Mutational analysis of a nanobody designed against a Lokiarchaeota JAB domain

The target was a JAB domain-containing protein from Candidatus Lokiarchaeota, possibly a single domain of it. The site was a largely helical surface, bordered by loops and a short stretch of strand, and the binder was a 114-residue nanobody. All structures and effects on binding described here were predicted by computation, and none was measured.

Target sequence: MEIKYEKDLIFFIEQNLFEGLVACVDAASPNEACGLIFGEVEETKVEGGFQYHYIAKIFECFESSEKSPVSFLIDNLELLNEKFEHAYNKHKLNLISIFHSHPGGSYPSGVDTRNMEYLDDCGNKAFKNQIWTIMDASTKELNGYIYLQNEFLQINVQKKE

Starting nanobody: QVQLVESGGGLVQVGGSLRLSCVVSGSPFGLFDIGWYRQAPGKRREMVADIDGYGRTEYAGSVKGRFTISRDNAKKTSYLQMNNVKPEDTGVYYCRLSLFGEYWGQGTQVTVSS

Predicted structure:
């Protein structure tokens, strides 16, 4: 899979899974929520090339934390590995998104940007081309981002009924 | 404490075969990328083969078609099957485990004799 442009990506999430994100965010309040989204990435032919559809299937909410998502994952490596192996062995699903929330806003902070660069550059293929999903804890607005060609770029997120 | 122990090195004749093993302890295994690297005397350490948590593989051009990397997550072990070996395959072979950092084994010597 070779993703060149953020406009070629769509992140799909169904209403029931979206409600799972909201529940995770509400349970973590006033702290930021963190979690993992497992799913599928499909290449879909369109006029002039391809789209890449990231299709969310399973969400794993983690305990609330004052840590950044990257710091949380590093400190809980056995849990991360357990969730990864479970999703793949049982459902053949890949890790497709790292999720967290902010008290206000659904845009990455400077810390988030550095963490996303770190994971993209860490040399592990599971974290390459990950969609970073961020929810505004007050409005429940959900945005997605990808790191491409040394740039951090917003992608299309679609909630399906 | 994370430990990587390579084994299976030794003397092998040109055109022969050898299987290297890397056993990992003190760490989870399934999510990690696993690589095999080699270093000949006077040369830089170079990538030979890599396998990710989903089983996707990459090979150096010089070994493609002759070497096969695999992993057994239940045994926390990676294997490097070396077939049709050549004199240029001589060197110390290292296992690399990577996620948010990297870990290396001590290496195992492979010597290809004519």
């Amino acid at each position: 899979m070779e993703i060149k442009y953020e406009k070629d990506l769509i992140f799909f999430i169904e209403q029931n899974l979206f409600e799972g994100l909201v529940a995770c965010v509400d349970a973590a309040s006033p702290n930021e929520a963190c979690g993992l989204i497992f799913g599928e990435v499909e290449e879909t032919k369109v006029e002039g090339g391809f789209q890449y559809h990231y299709i969310a299937k399973i969400f794993e909410c983690f305990e609330s934390s004052e840590k950044s998502p990257v710091s949380f994952l590093i400190d809980n490596l056995e849990l991360l590995n357990e969730k990864f192996e479970h999703a793949y062995n049982k459902h053949k699903l890949n890790l497709i998104s790292i999720f967290h929330s902010h008290p206000g806003g659904s845009y990455p902070s400077g810390v988030d940007t550095r963490n996303m660069e770190y994971l993209d550059d860490c040399g592990n293929k599971a974290f390459k081309n990950q969609i970073w999903t961020i929810m505004d804890a007050s409005t429940k607005e959900l945005n997605g981002y990808i790191y491409l060609q040394n740039e951090f770029l917003q992608i299309n997120v679609q909630k399906k009924e | 404490q994370v430990q990587l122990v390579e084994s299976g090195g030794g003397l092998v004749q040109v055109g022969g075969s050898l299987r290297l093993s890397c056993v990992v302890s003190g760490s989870p295994f399934g999510l990690f990328d696993i690589g095999w690297y080699r270093q000949a005397p006077g040369k830089r350490r170079e990538m030979v083969a890599d396998i990710d948590g989903y089983g996707r593989t990459e090979y150096a051009g010089s070994v493609k078609g002759r070497f096969t990397i695999s992993r057994d997550n239940a045994k926390k072990t990676s294997y490097l099957q070396m077939n049709n070996v050549k004199p240029e395959d001589t060197g110390v072979y290292y296992c690399r485990l990577s996620l948010f950092g990297e870990y290396w084994g001590q290496g195992t010597q492979v010597t290809v004799s004519s």

Residues are numbered sequentially along each chain, not by an antibody scheme. Initially, the nanobody's CDR1 lay against target residues around Asn81 and Asn124, CDR2 met Tyr88 and Lys125, and CDR3 reached the hydrophobic residues around Ile74 and Phe127. Each round mutated the best design so far, called the parent sequence, and was compared with it.

Round 1 introduced D50S in CDR2, and predicted affinity decreased. Asp50 had formed a salt bridge with the target's Lys125, whereas serine offered it only a hydrogen bond. A neutral hydroxyl was probably a poorer partner for the positive charge.

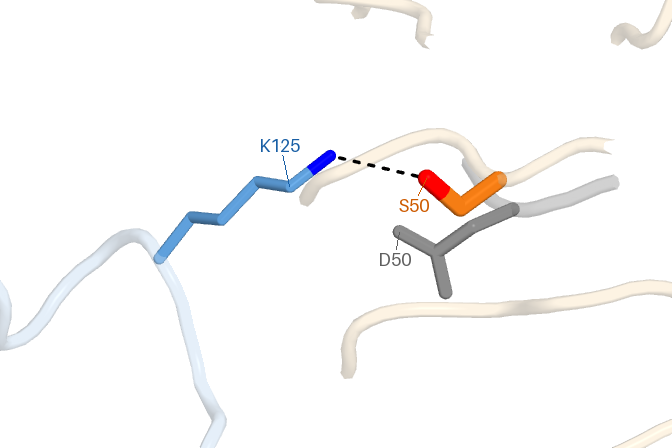
D50S beside target Lys125, with the old side chain gray, the new one orange and target residues blue. These views use one predicted model apiece and draw its polar contacts as dashes; a bond that most other predictions lack is treated as absent in the text.

With Y54G+S98T+F100Y in round 2, computed binding fell sharply. The nanobody adopted a different pose. Gly54 lacked the tyrosine's packing against target Phe84, Tyr88 and Asn94, and Thr98 rested on target Lys125 instead of hydrogen bonding to Asn124. Tyr100 left the hydrophobic patch that phenylalanine had occupied and met target Val41 and Asn94. No one mutation could be singled out as the cause.

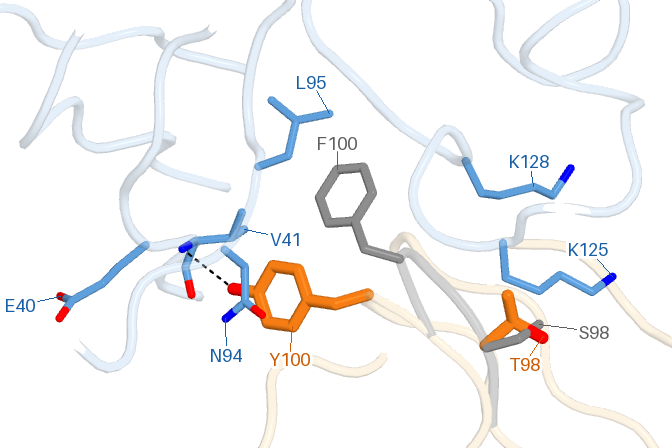
F100Y and S98T near target Val41, Asn94 and Lys125, with the old binder laid onto the new pose.

Round 3 tested F32S+S98V, and predicted affinity increased. Position 32 in CDR1 only grazed target Asn124 with either side chain. In CDR3, Val98 kept the backbone hydrogen bond to Asn124 and added packing against it and Gly123, while the neighbouring Leu99 traded packing on target Asn124 and Phe127 for a backbone hydrogen bond to Asn124. A closer fit there may explain the gain, although the mutations were not separated. Both entered the parent sequence.

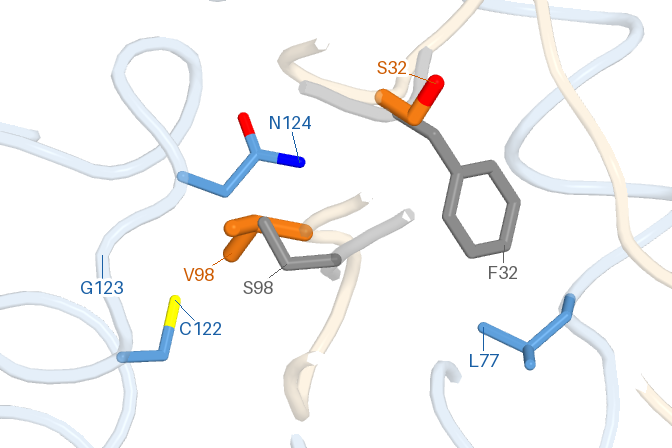
S98V and F32S near target Cys122, Gly123 and Asn124.

D50G, in round 4, sent computed binding far down. The carboxylate that paired with target Lys125 was gone, and no reliable pose emerged. Unlike serine, glycine could not even supply a side-chain hydrogen bond, and it may also have loosened the local backbone.

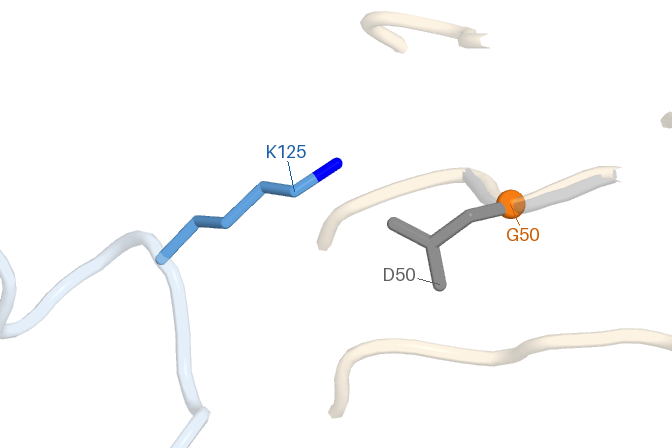
D50G beside target Lys125, with the variant laid onto the earlier design's pose.

In round 5, Y54S+F100I greatly decreased predicted affinity. Tyr54 had packed against target Phe84, Tyr88, Asn94 and Ala126, and Phe100 against Ile74, Leu77, Leu80, Tyr118, Leu119 and Phe127. With both rings removed, the nanobody could not be placed confidently, leaving the share of each loss unknown.

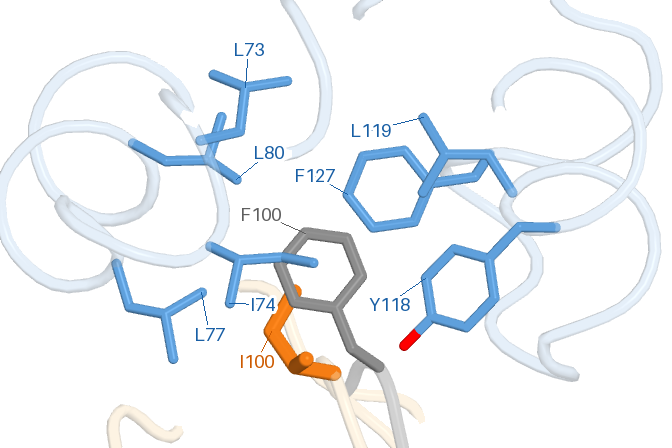
F100I among target Ile74, Leu77, Tyr118 and Phe127, with the variant laid onto the earlier design's pose.

Round 6 combined F29S+D33Q+G53M, and computed binding went down steeply. Ser29 lost a marginal contact with target Asn81, Gln33 preserved the aspartate's contacts with Asn124 and Lys125, and Met53 added packing on Phe84 and Ala126. Elsewhere, the nanobody's Gly30 lost its hydrogen bond to target Glu85, and its Leu31 gained target Asn81 but left Phe127. The added bulk or the loss of Phe29 may have displaced CDR1.

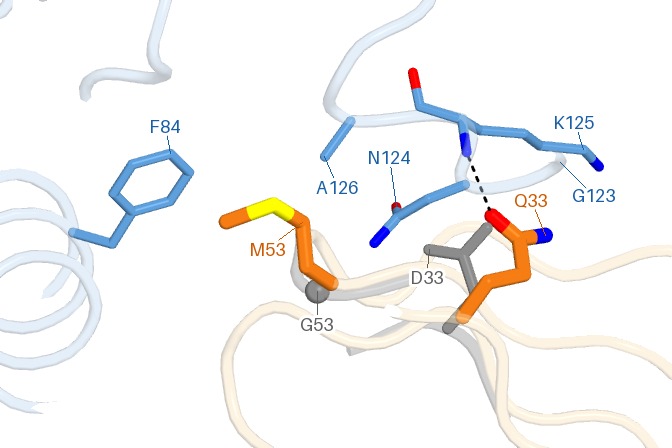
D33Q and G53M near target Phe84, Asn124, Lys125 and Ala126.

For P28A+L31D in round 7, predicted affinity dropped markedly. Pro28 had rested on target Leu77 and Asn81, and Leu31 on Leu80, Phe84 and Phe127. The variant had no dependable pose. Burying a carboxylate among such nonpolar side chains would be costly, though losing the proline may also have contributed.

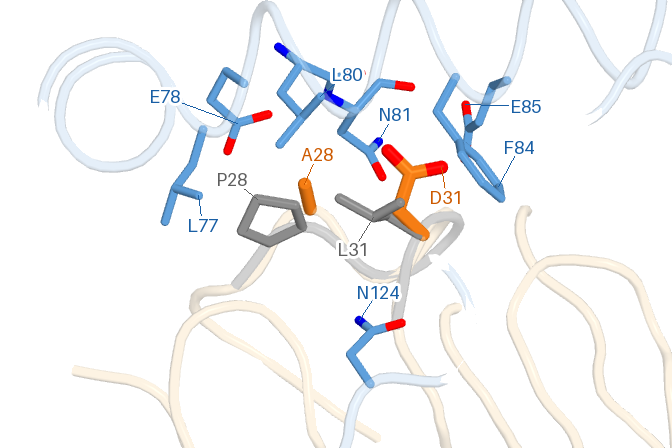
L31D and P28A near target Leu77, Leu80, Asn81 and Phe84, with the variant laid onto the earlier design's pose.

Round 8 brought G30A+D33Y+Y54R and a large fall in computed binding. The mutations struck the backbone that hydrogen bonded to target Asn81 and Glu85, the aspartate beside target Lys125, and the ring against target Phe84 and Tyr88. The resulting pose was too uncertain to reveal which mattered most.

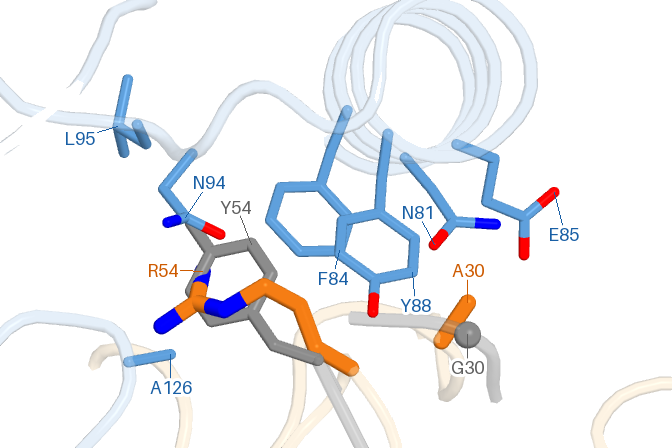
Y54R and G30A near target Asn81, Phe84, Glu85 and Tyr88.

L31I was made in round 9, and computed binding went up. Isoleucine retained leucine's packing on target Leu80, Phe84 and Phe127 and its backbone hydrogen bonds to Asn81 and Asn124, while adding packing on Asn81 and Ala126. Branching nearer the backbone apparently suited this hollow, and the mutation was carried forward.

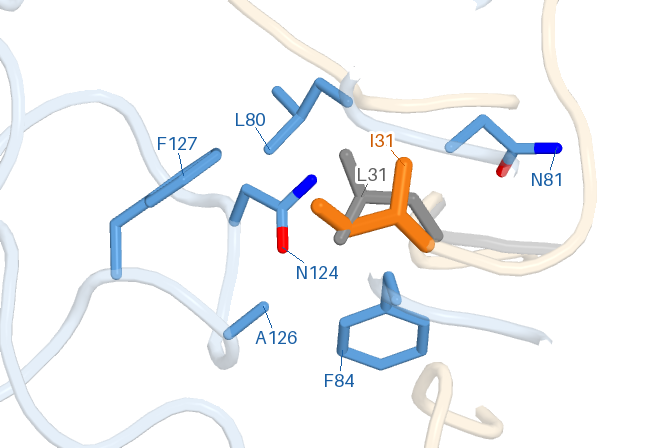
L31I among target Leu80, Asn81, Phe84, Ala126 and Phe127.

In round 10, G30E+D52N lowered predicted affinity substantially. Gly30 had hydrogen bonded through its backbone to target Asn81 and Glu85, and Asp52 had lain against Lys125. No trustworthy pose remained. Plausibly, a side chain at position 30 crowded the helix, with glutamate also repelling Glu85, while asparagine removed a useful charge near the lysine.

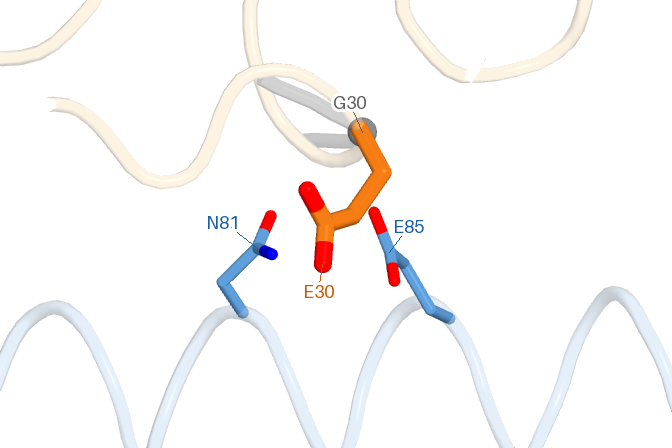
G30E beside target Asn81 and Glu85, with the variant laid onto the earlier design's pose.

Round 11 tested D33A, which reduced computed binding. Alanine still touched target Asn124 but lost the aspartate's packing on Lys125 and hydrogen bond to its backbone. The nanobody's Leu99 regained target Phe127, but its hydrogen bond and that of Gly30, to target Asn124 and Glu85 respectively, disappeared, as did Ile31's contact with target Ala126. Asp33 thus seemed to help seat both CDR1 and CDR3.

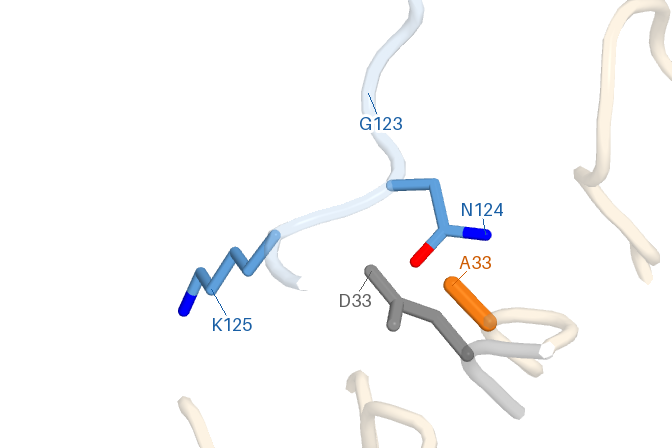
D33A beside target Gly123, Asn124 and Lys125.

With S32G+F100M+G101F in round 12, predicted affinity rose. Position 32 remained peripheral. Met100 kept the backbone hydrogen bond to target Tyr118 and packed on Leu73, Ile74, Leu119 and Phe127, giving up packing on Leu77, Leu80 and Tyr118. Phe101 covered target Ile74 and Tyr118, where glycine had made no stable contact, and the nanobody's Asp33 replaced its Glu58 in a salt bridge to target Lys125. A flexible methionine and an adjacent ring may have covered the patch better together. All three mutations joined the parent sequence.

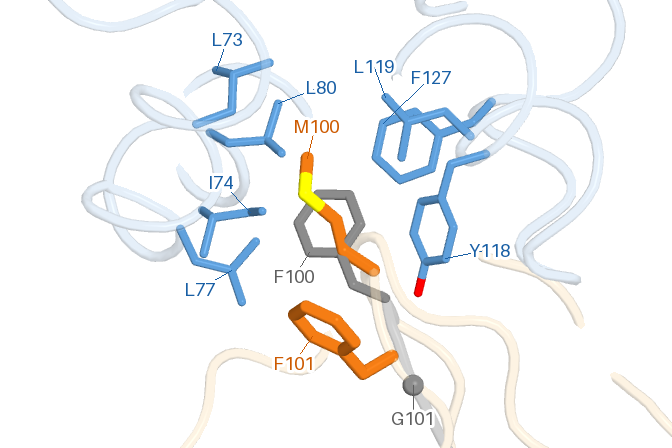
F100M and G101F among target Leu73, Ile74, Tyr118, Leu119 and Phe127.

Y54A, in round 13, caused a large decrease in predicted affinity. Tyrosine had packed on target Phe84, Tyr88 and Asn94 and hydrogen bonded to Tyr88 and the Leu95 backbone. With alanine there was no confident placement. This single mutation suggested that Tyr54 was an anchor, and that its loss could have sufficed in rounds 2, 5 and 8.

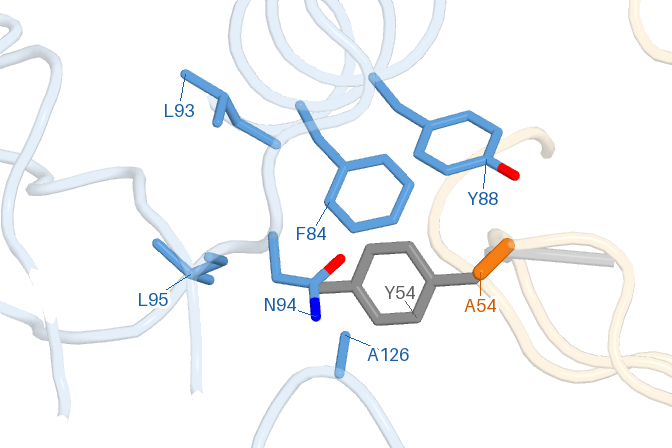
Y54A near target Phe84, Tyr88, Asn94 and Leu95, with the variant laid onto the earlier design's pose.

Round 14 paired D52Q+R56Y, and computed binding declined sharply. Gln52 still packed on target Lys125, while Tyr56 lost arginine's glancing contact with it. The nanobody's Ile31 left target Ala126, and Met100 replaced Leu99 against target Leu77. These small shifts hardly explained so large an effect, though a negative charge beside Lys125 had again been removed.

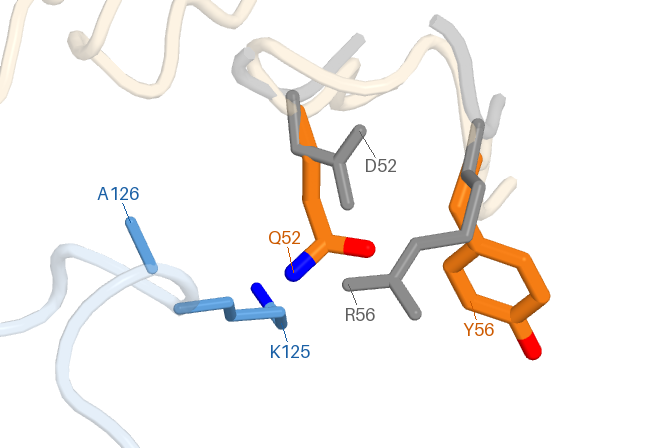
D52Q and R56Y near target Lys125 and Ala126.

In round 15, I31L took predicted affinity far below that of the parent sequence. Leucine kept only the packing on target Phe84 and the backbone hydrogen bond to Asn124, losing Leu80, Asn81, Ala126 and Phe127. It had made more contacts in earlier designs, so the remodelled CDR3 may have made the shape of this side chain more critical.

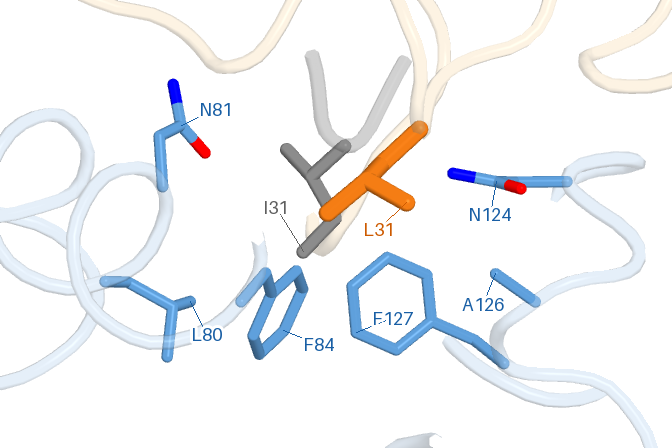
I31L among target Leu80, Asn81, Phe84, Ala126 and Phe127.

G53F+F101N followed in round 16, and computed binding went down greatly. Phe53 packed on target Phe84, Glu85 and Tyr88, but the nanobody's Tyr54 lost Phe84 while gaining Ala126, and its Ile31 lost target Ala126 and Phe127. Asn101 exchanged packing on target Ile74 and Tyr118 for a hydrogen bond to Tyr118. As in round 6, bulk at position 53 may have displaced established contacts, although the lost ring at 101 could also have been responsible.

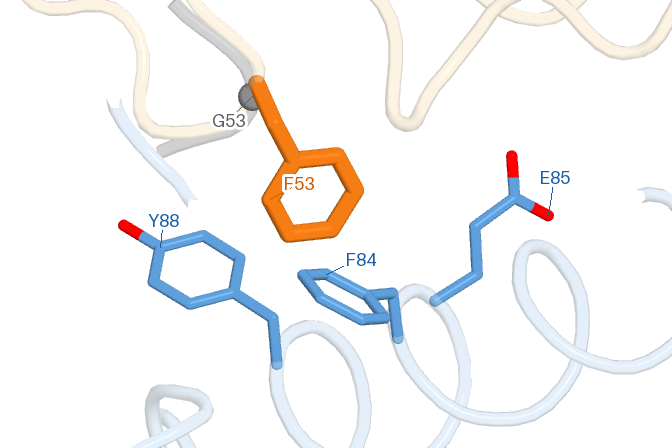
G53F beside target Phe84, Glu85 and Tyr88.

Round 17 introduced L99F, and predicted affinity fell steeply. Phenylalanine kept leucine's contact with target Leu77 and backbone hydrogen bond to Asn124, and additionally reached Leu80 and Asn81. The nanobody's Val98 and Met100 also gained packing, on target Cys122 and Leu77 respectively. The contacts did not explain the loss, though the ring may have been too large for the space.

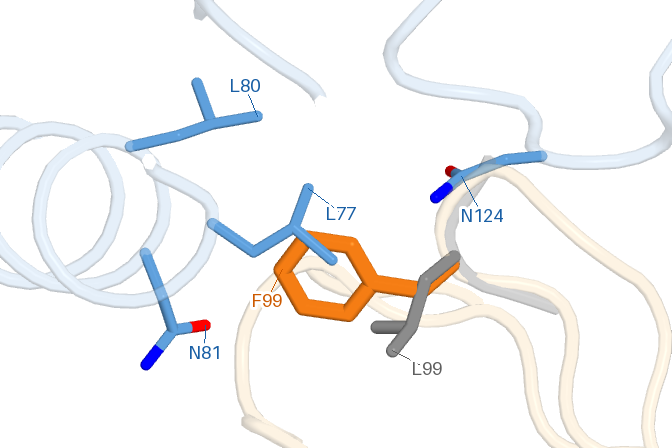
L99F among target Leu77, Leu80, Asn81 and Asn124.

The best design was that of round 12, which differed from the start by L31I+F32G+S98V+F100M+G101F. Its predicted affinity was far higher, and its interface was modelled with confidence.

Final nanobody: QVQLVESGGGLVQVGGSLRLSCVVSGSPFGIGDIGWYRQAPGKRREMVADIDGYGRTEYAGSVKGRFTISRDNAKKTSYLQMNNVKPEDTGVYYCRLVLMFEYWGQGTQVTVSS

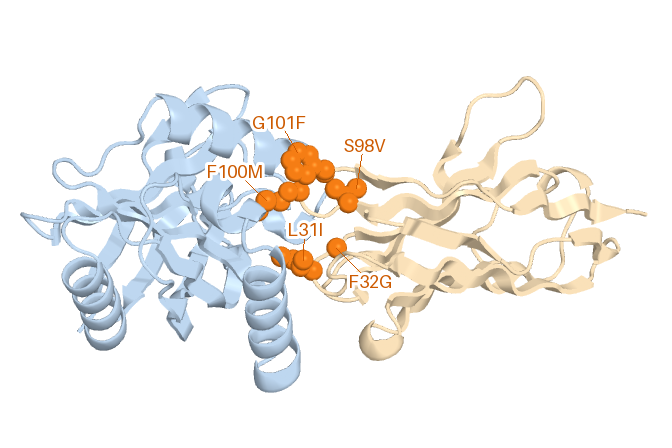
The final complex, with the target pale blue, the binder pale orange and side chains that differ from the start as orange spheres.

Overall, the predictions favored three nonpolar anchors on the binder: isoleucine at 31 against target Leu80, Phe84 and Phe127; tyrosine at 54 against target Phe84 and Tyr88; and methionine and phenylalanine at 100 and 101 over target Ile74, Tyr118 and Leu119. They also favored aspartates at 33 and 50, and probably 52, around target Lys125, with valine and leucine at 98 and 99 presenting their backbones to target Asn124. Glycine appeared safest at binder positions 30 and 53, although neither was mutated alone. The predictions argued against shrinking Tyr54, neutralizing the aspartates, placing polar groups on the hydrophobic patches, or adding bulk at 53 or 99, even where it created new contacts.